Student: The target is a dinitrogenase iron-molybdenum cofactor biosynthesis domain-containing protein from Desulfobacterales.

Target sequence: MKIALTVWEDRISPVFDVANRLLLADIKQGRMVKTSLMEINPGSLPQLVEIFKRMGISVLICGAISEIPANIISDGGIQLIPFISGKTDHILDAYIIGKPIMPAFAMPGVKRCRRRRGQLLPLSGNEPNRGKRPGRVSS

Starting nanobody, numbered sequentially along the chain: QVQLVESGGGLVQAGGSLRLSCAASGITVGDFSMAWYRQDPGKQRALVARIYDDGYILYDDSVKGRFTISRDNAKNTVHLQMNSLKPEDTAVYYCNARLLGKSADYWGQGTQVTVSS

Folding the sequences together gives this model.
Amino acid sequence: MKIALTVWEDRISPVFDVANRLLLADIKQGRMVKTSLMEINPGSLPQLVEIFKRMGISVLICGAISEIPANIISDGGIQLIPFISGKTDHILDAYIIGKPIMPAFAMPGVKRCRRRRGQLLPLSGNEPNRGKRPGRVSS
Amino acid sequence: QVQLVESGGGLVQAGGSLRLSCAASGITVGDFSMAWYRQDPGKQRALVARIYDDGYILYDDSVKGRFTISRDNAKNTVHLQMNSLKPEDTAVYYCNARLLGKSADYWGQGTQVTVSS
């Protein structure tokens, strides 16, 4: 399988909407066989989704993401794992070996009050079986 | 040229201990994500433990509490202390060095660990 992570240096990029780099990982039988970096334009989401489909990328791991980009990606058939923070290397290994990356790598303050714009998709309950964080925050 | 050389394998009775060492040349172990993998005959290599450049450590659940990975930057070595060994720990153990964004990892030649009941 192939997955993508939005990255900044050695960490998950804090905000997907302005991220300009992906780490691409090719995973076979529980082992990472290849990684590479790719530059992206966050303002070209339909093109990005088409690239993902053409490359066989099925999962995107990212930081904070606004509702419209999140919907475009999910509607394109890409599993979205948003609101993740931390070292890319740690998160990638946790994913590969099947350890849950939530809540271990959950972005701090994800449960805070929802912003008007949906820049943060607040989650107040759990969505344990969804692969997606709840969208409400509380403060 | 990068070279990873494992040592410390051998035959040990169940419940015993072994300490594996990985001597690195051509890289600085502190700059890499260093790991131990193991491979049963006819199977694929599986992660046992990884120590990252920032000191974070990840263990496979089957060895947690029994095995300890460590790094000695001054000697440019990585170790795996294996305690409370079980027959299912019998495998060839490989040292691995990884830097994300590179096309390939570095691997050692492997060292055999055999745990008799």

Tutor: All structures and outcomes here are predictions from scoring modelled interfaces, not measurements.

Student: The first step mutates the binder's D to I at position 54 and R to H at position 98. What happens?

Tutor: The pair is far inferior by the score. In CDR2, D54 hydrogen-bonds to target H90 and lies against K87. In CDR3, R98 rests on target M32 and forms salt bridges with D89 and D93. The variant gives up both charges and cannot be placed reliably, though the blame can't be divided.

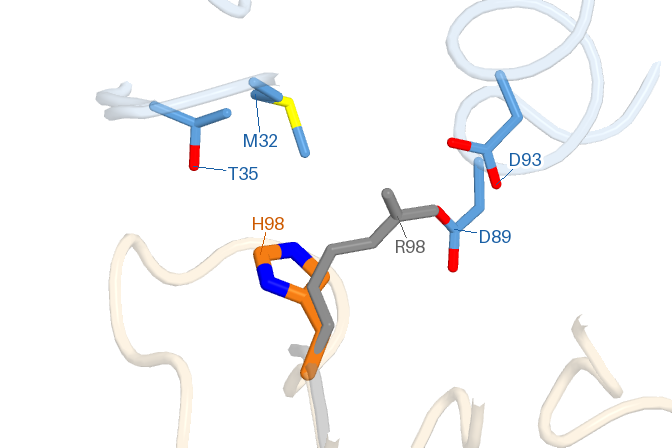
R98H overlaid on the earlier pose, with the old side chain gray, the new one orange, and target M32, T35, D89 and D93 blue. Throughout, dashed lines are the polar contacts of just the one model drawn; the text goes by what most predictions agree on, which may be fewer bonds.

Student: What about S to D at position 103, in CDR3?

Tutor: The modelled interface improves, making this the running best. S103 only grazes target V33, K34 and T35, and D103 has no lasting partner. Elsewhere, binder L47 meets target I97 and binder K64 leaves the like-charged target K99, but contacts to target D89 and K87 are lost. These shifts don't clearly explain the gain.

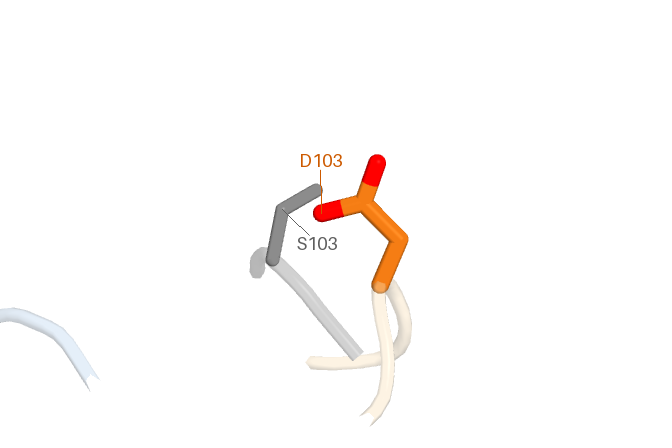
S103D with the old binder overlaid on the new pose, and no target residue near enough to draw.

Student: Next come Y to D at position 52 and Y to K at position 56.

Tutor: Together they underperform badly in silico. These CDR2 tyrosines both lie against target H90, and Y52 also contacts D89 and hydrogen-bonds to D93. No dependable pose remains, plausibly because two rings disappear and an acid arrives beside the target's acids.

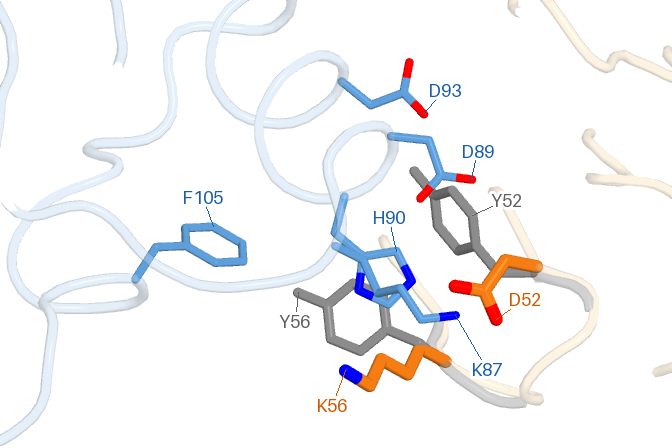
Y52D and Y56K overlaid on the earlier pose, near target K87, D89, H90, D93 and F105.

Student: And L to W at position 58, in CDR2?

Tutor: It is inferior by the score. L58 touches target D93, I97 and K99, while tryptophan keeps only I97. Binder Y59 also loses its backbone hydrogen bond to K99. Despite gains elsewhere, the large ring seems a poorer fit.

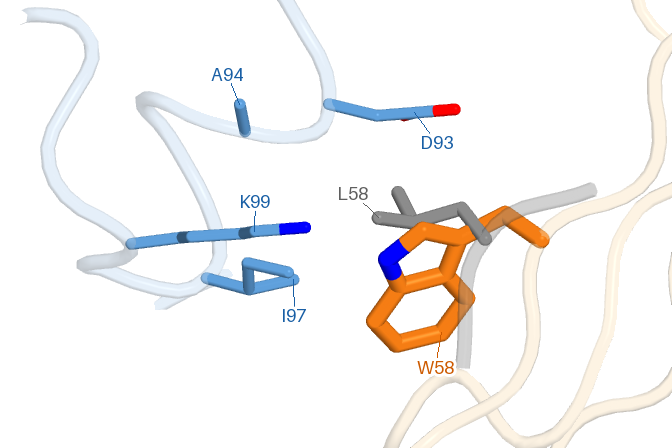
L58W beside target D93, A94, I97 and K99.

Student: How does D to N at position 54 fare?

Tutor: The modelled interface deteriorates sharply. In the running best, D54 forms a salt bridge with target K87. Asparagine is similar in size but neutral, and the pose becomes uncertain, which suggests the charge matters.

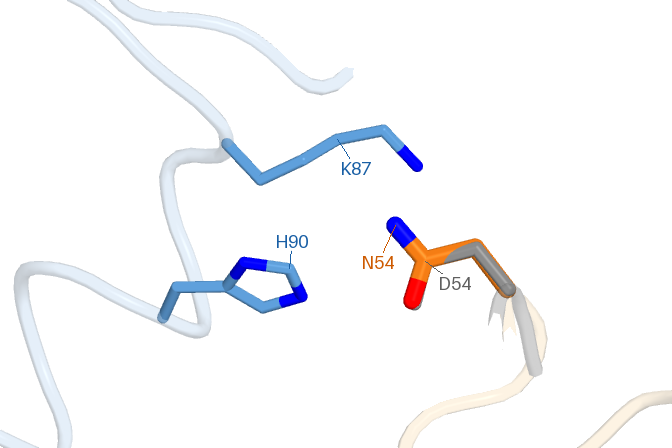
D54N overlaid on the earlier pose, near target K87 and H90.

Student: Take Y to L at position 56 with L to I at position 58.

Tutor: That is far inferior by the score, with no trustworthy pose. Y56 had covered target H90, and L58 had reached D93, I97 and K99. Both replacements are hydrophobic, so shape may matter here, but neither mutation is isolated.

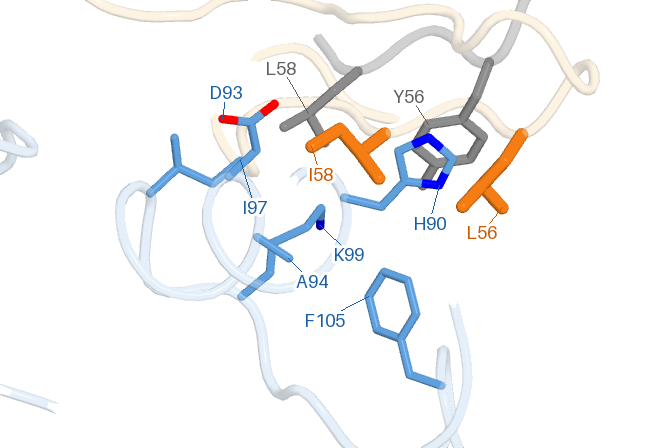
Y56L and L58I near target H90, D93, A94, I97, K99 and F105.

Student: What does G to F at position 101 do?

Tutor: It outperforms in silico and becomes the running best. This CDR3 glycine offers only a backbone hydrogen bond to target T35. Phenylalanine instead nestles against target V7, D10, L23, L37 and T88, probably burying a largely hydrophobic patch that glycine leaves open.

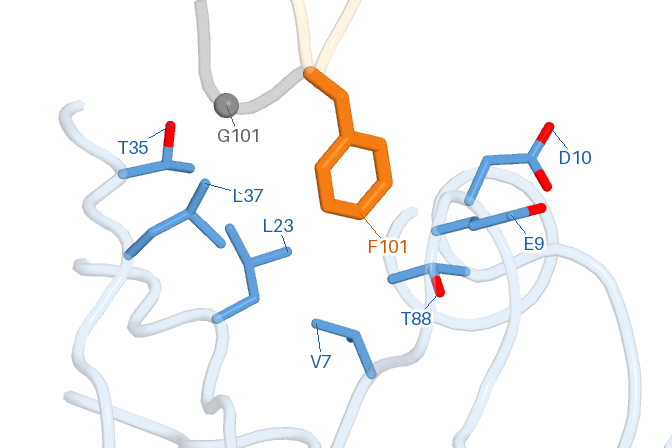
G101F among target V7, E9, D10, L23, T35, L37 and T88.

Student: Then F to Y at position 32, in CDR1?

Tutor: The score is essentially unchanged, so F32 stays. Neither ring keeps contact with the target, leaving the added hydroxyl no evident role in the interface.

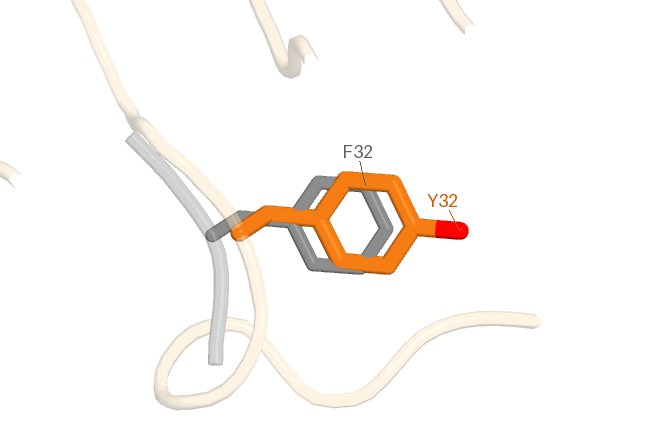
F32Y, with no target residue within drawing range.

Student: And L to I at position 100, in CDR3?

Tutor: It performs about equally in silico and is not kept. Both isomers contact target L23, M32 and D89. Isoleucine adds T88 and a backbone hydrogen bond to T35, and binder D103 also bonds to T35, yet these extra contacts bring no clear gain.

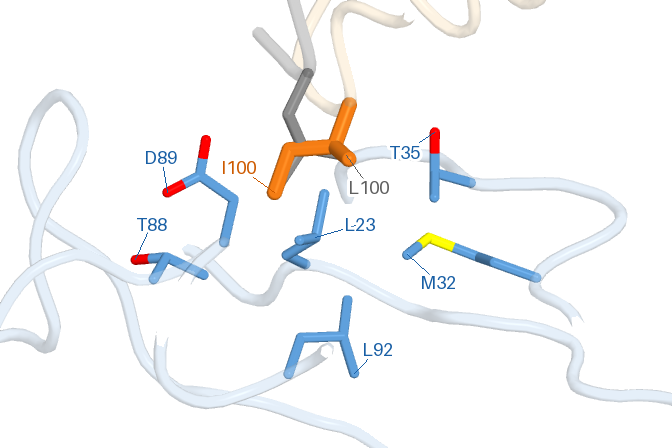
L100I beside target L23, M32, T35, T88, D89 and L92.

Student: What follows from F to V at position 101?

Tutor: The modelled interface deteriorates greatly. Valine holds none of the ring's contacts with target V7, D10, L23, L37 and T88, and binder D54 loses its hydrogen bond to target H90. Valine is hydrophobic too, but apparently too short to reach the patch.

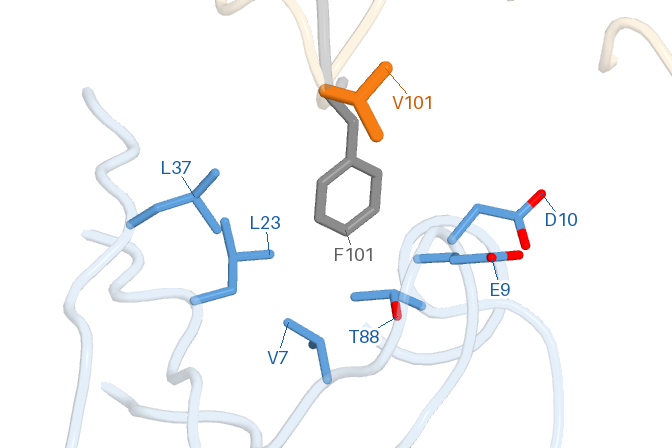
F101V near target V7, E9, D10, L23, L37 and T88.

Student: How about R to K at position 98?

Tutor: It underperforms by a wide margin in silico. R98 lies on target M32 and pairs with D93, whereas lysine merely brushes M32 and loses the salt bridge. Positive charge alone seems insufficient without arginine's reach and broad guanidinium group.

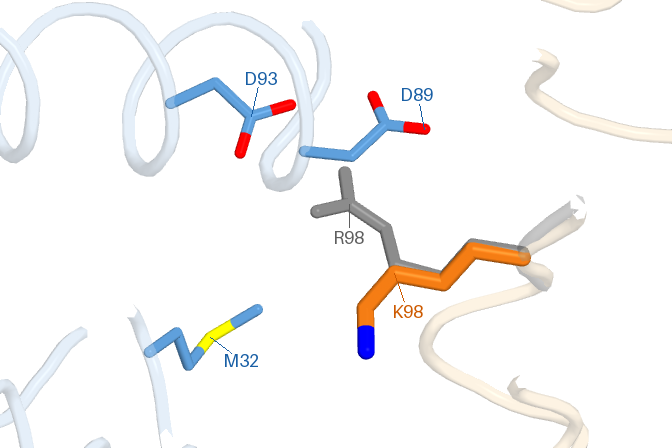
R98K near target M32, D89 and D93.

Student: Now I to L at position 57, with R to Q at position 98?

Tutor: The result is far inferior by the score. Position 57, in CDR2, has no stable target contact with either residue. Glutamine loses the D93 salt bridge and hardly reaches M32, while binder F101 slips off target V7. Given the lysine result, losing arginine is the likelier cause.

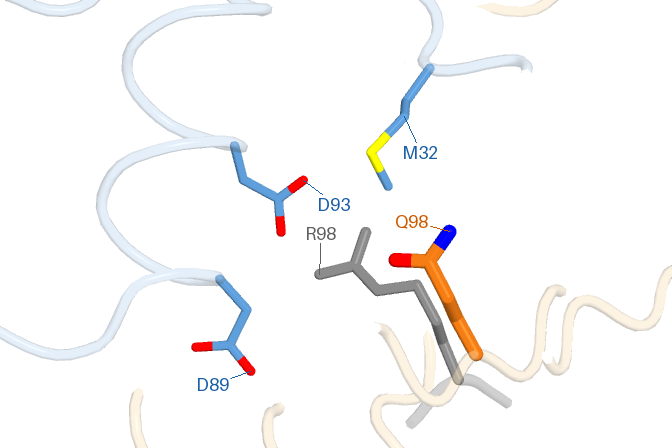
R98Q near target M32, D89 and D93.

Student: What about L to I at position 100 together with A to L at position 104?

Tutor: The modelled interface improves, and both mutations enter the running best. I100 again adds target T88 and the backbone bond to T35, while binder D103 now lies against target K34 and bonds to T35. Since I100 alone is neutral, the gain appears to need L104. That CDR3 position makes no steady target contact before or after, so any effect is presumably indirect.

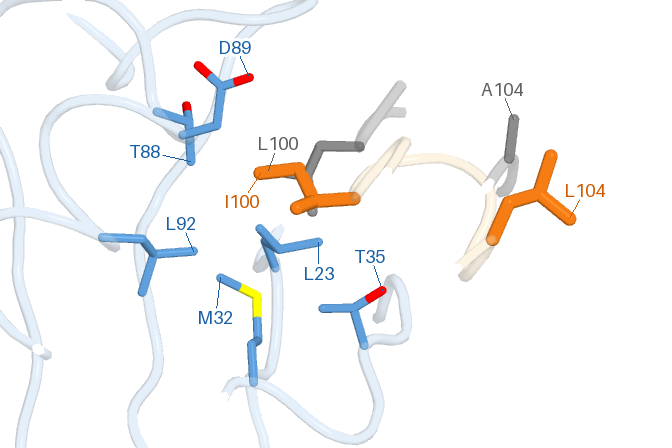
L100I and A104L, with target L23, M32, T35, T88, D89 and L92.

Student: And Y to H at position 52, with D to T at position 103?

Tutor: They underperform heavily in silico. Histidine preserves the tyrosine's contacts with target D89, H90 and D93. D103 by now has a salt bridge to target K34 and hydrogen bonds to T35, whereas threonine only skims T35. That points toward position 103, although the smaller ring at 52 could contribute.

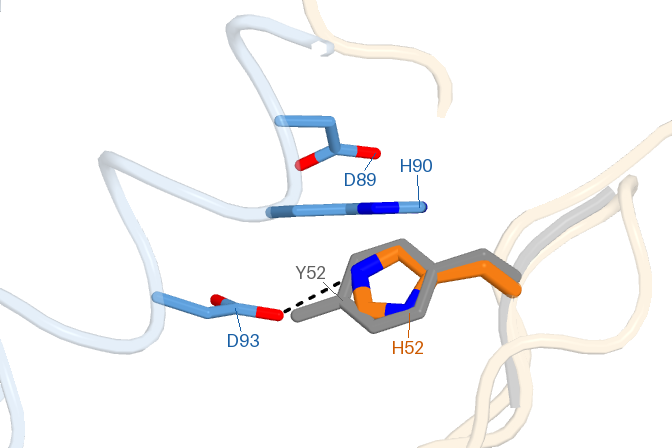
Y52H beside target D89, H90 and D93.

Student: What happens with D to R at position 54?

Tutor: It is far inferior by the score. D54 pairs with target K87 and hydrogen-bonds to H90. Arginine would bring a positive charge up to that lysine, which may be why the model cannot settle on a pose.

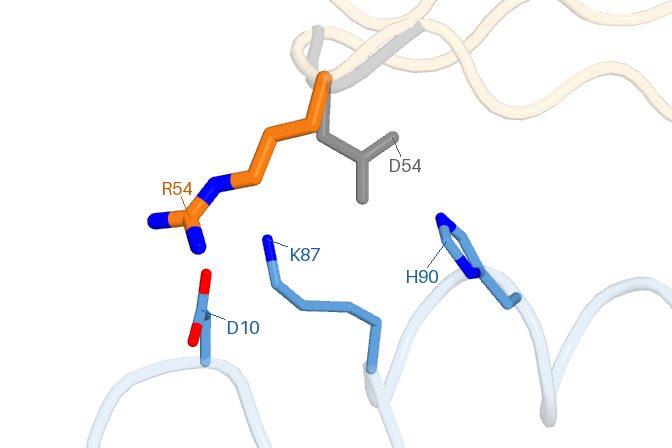
D54R overlaid on the earlier pose, near target D10, K87 and H90.

Student: And Y to R at position 52, with D to N at position 54?

Tutor: The modelled interface deteriorates severely, leaving no reliable placement. The pair removes both the ring against target D89 and H90 and the acid facing K87. N54 is already damaging alone in an earlier design, so this says little about R52.

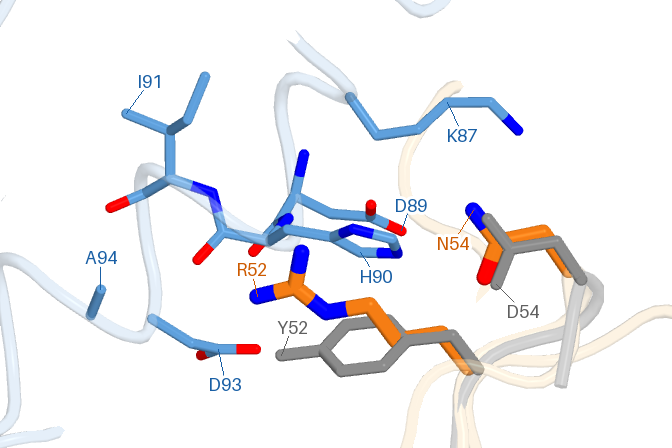
Y52R and D54N overlaid on the earlier pose, near target K87, D89, H90, I91, D93 and A94.

Student: Which design is best overall?

Tutor: The one carrying I100, F101, D103 and L104. It is far superior to the start by the score, and its interface is predicted with confidence.

Final sequence: QVQLVESGGGLVQAGGSLRLSCAASGITVGDFSMAWYRQDPGKQRALVARIYDDGYILYDDSVKGRFTISRDNAKNTVHLQMNSLKPEDTAVYYCNARLIFKDLDYWGQGTQVTVSS

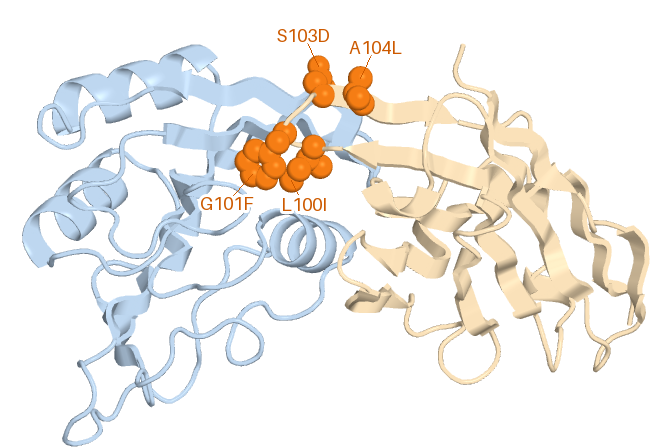
The final complex, with the target pale blue, the binder pale orange, and side chains that differ from the start as orange spheres.

Student: So what does this target want from a binder?

Tutor: In CDR3, the predictions favor a large aromatic at 101 for the patch around target V7, L23 and L37, and isoleucine or leucine at 100 against L23 and M32. They also favor arginine at 98 for target D93, aspartate at 103 for K34 and T35, and leucine at 104, at least alongside I100.

In CDR2, they favor aspartate at 54 facing target K87 and H90, and leucine at 58 against I97. The tyrosines at 52 and 56, around H90, look worth keeping, though they change only in paired mutations. Binder R50 and D61 add salt bridges to target D93 and K99, but are untested.

The predictions argue against neutralizing or reversing the charge at 54, replacing R98 even with lysine, shrinking F101, or putting tryptophan at 58.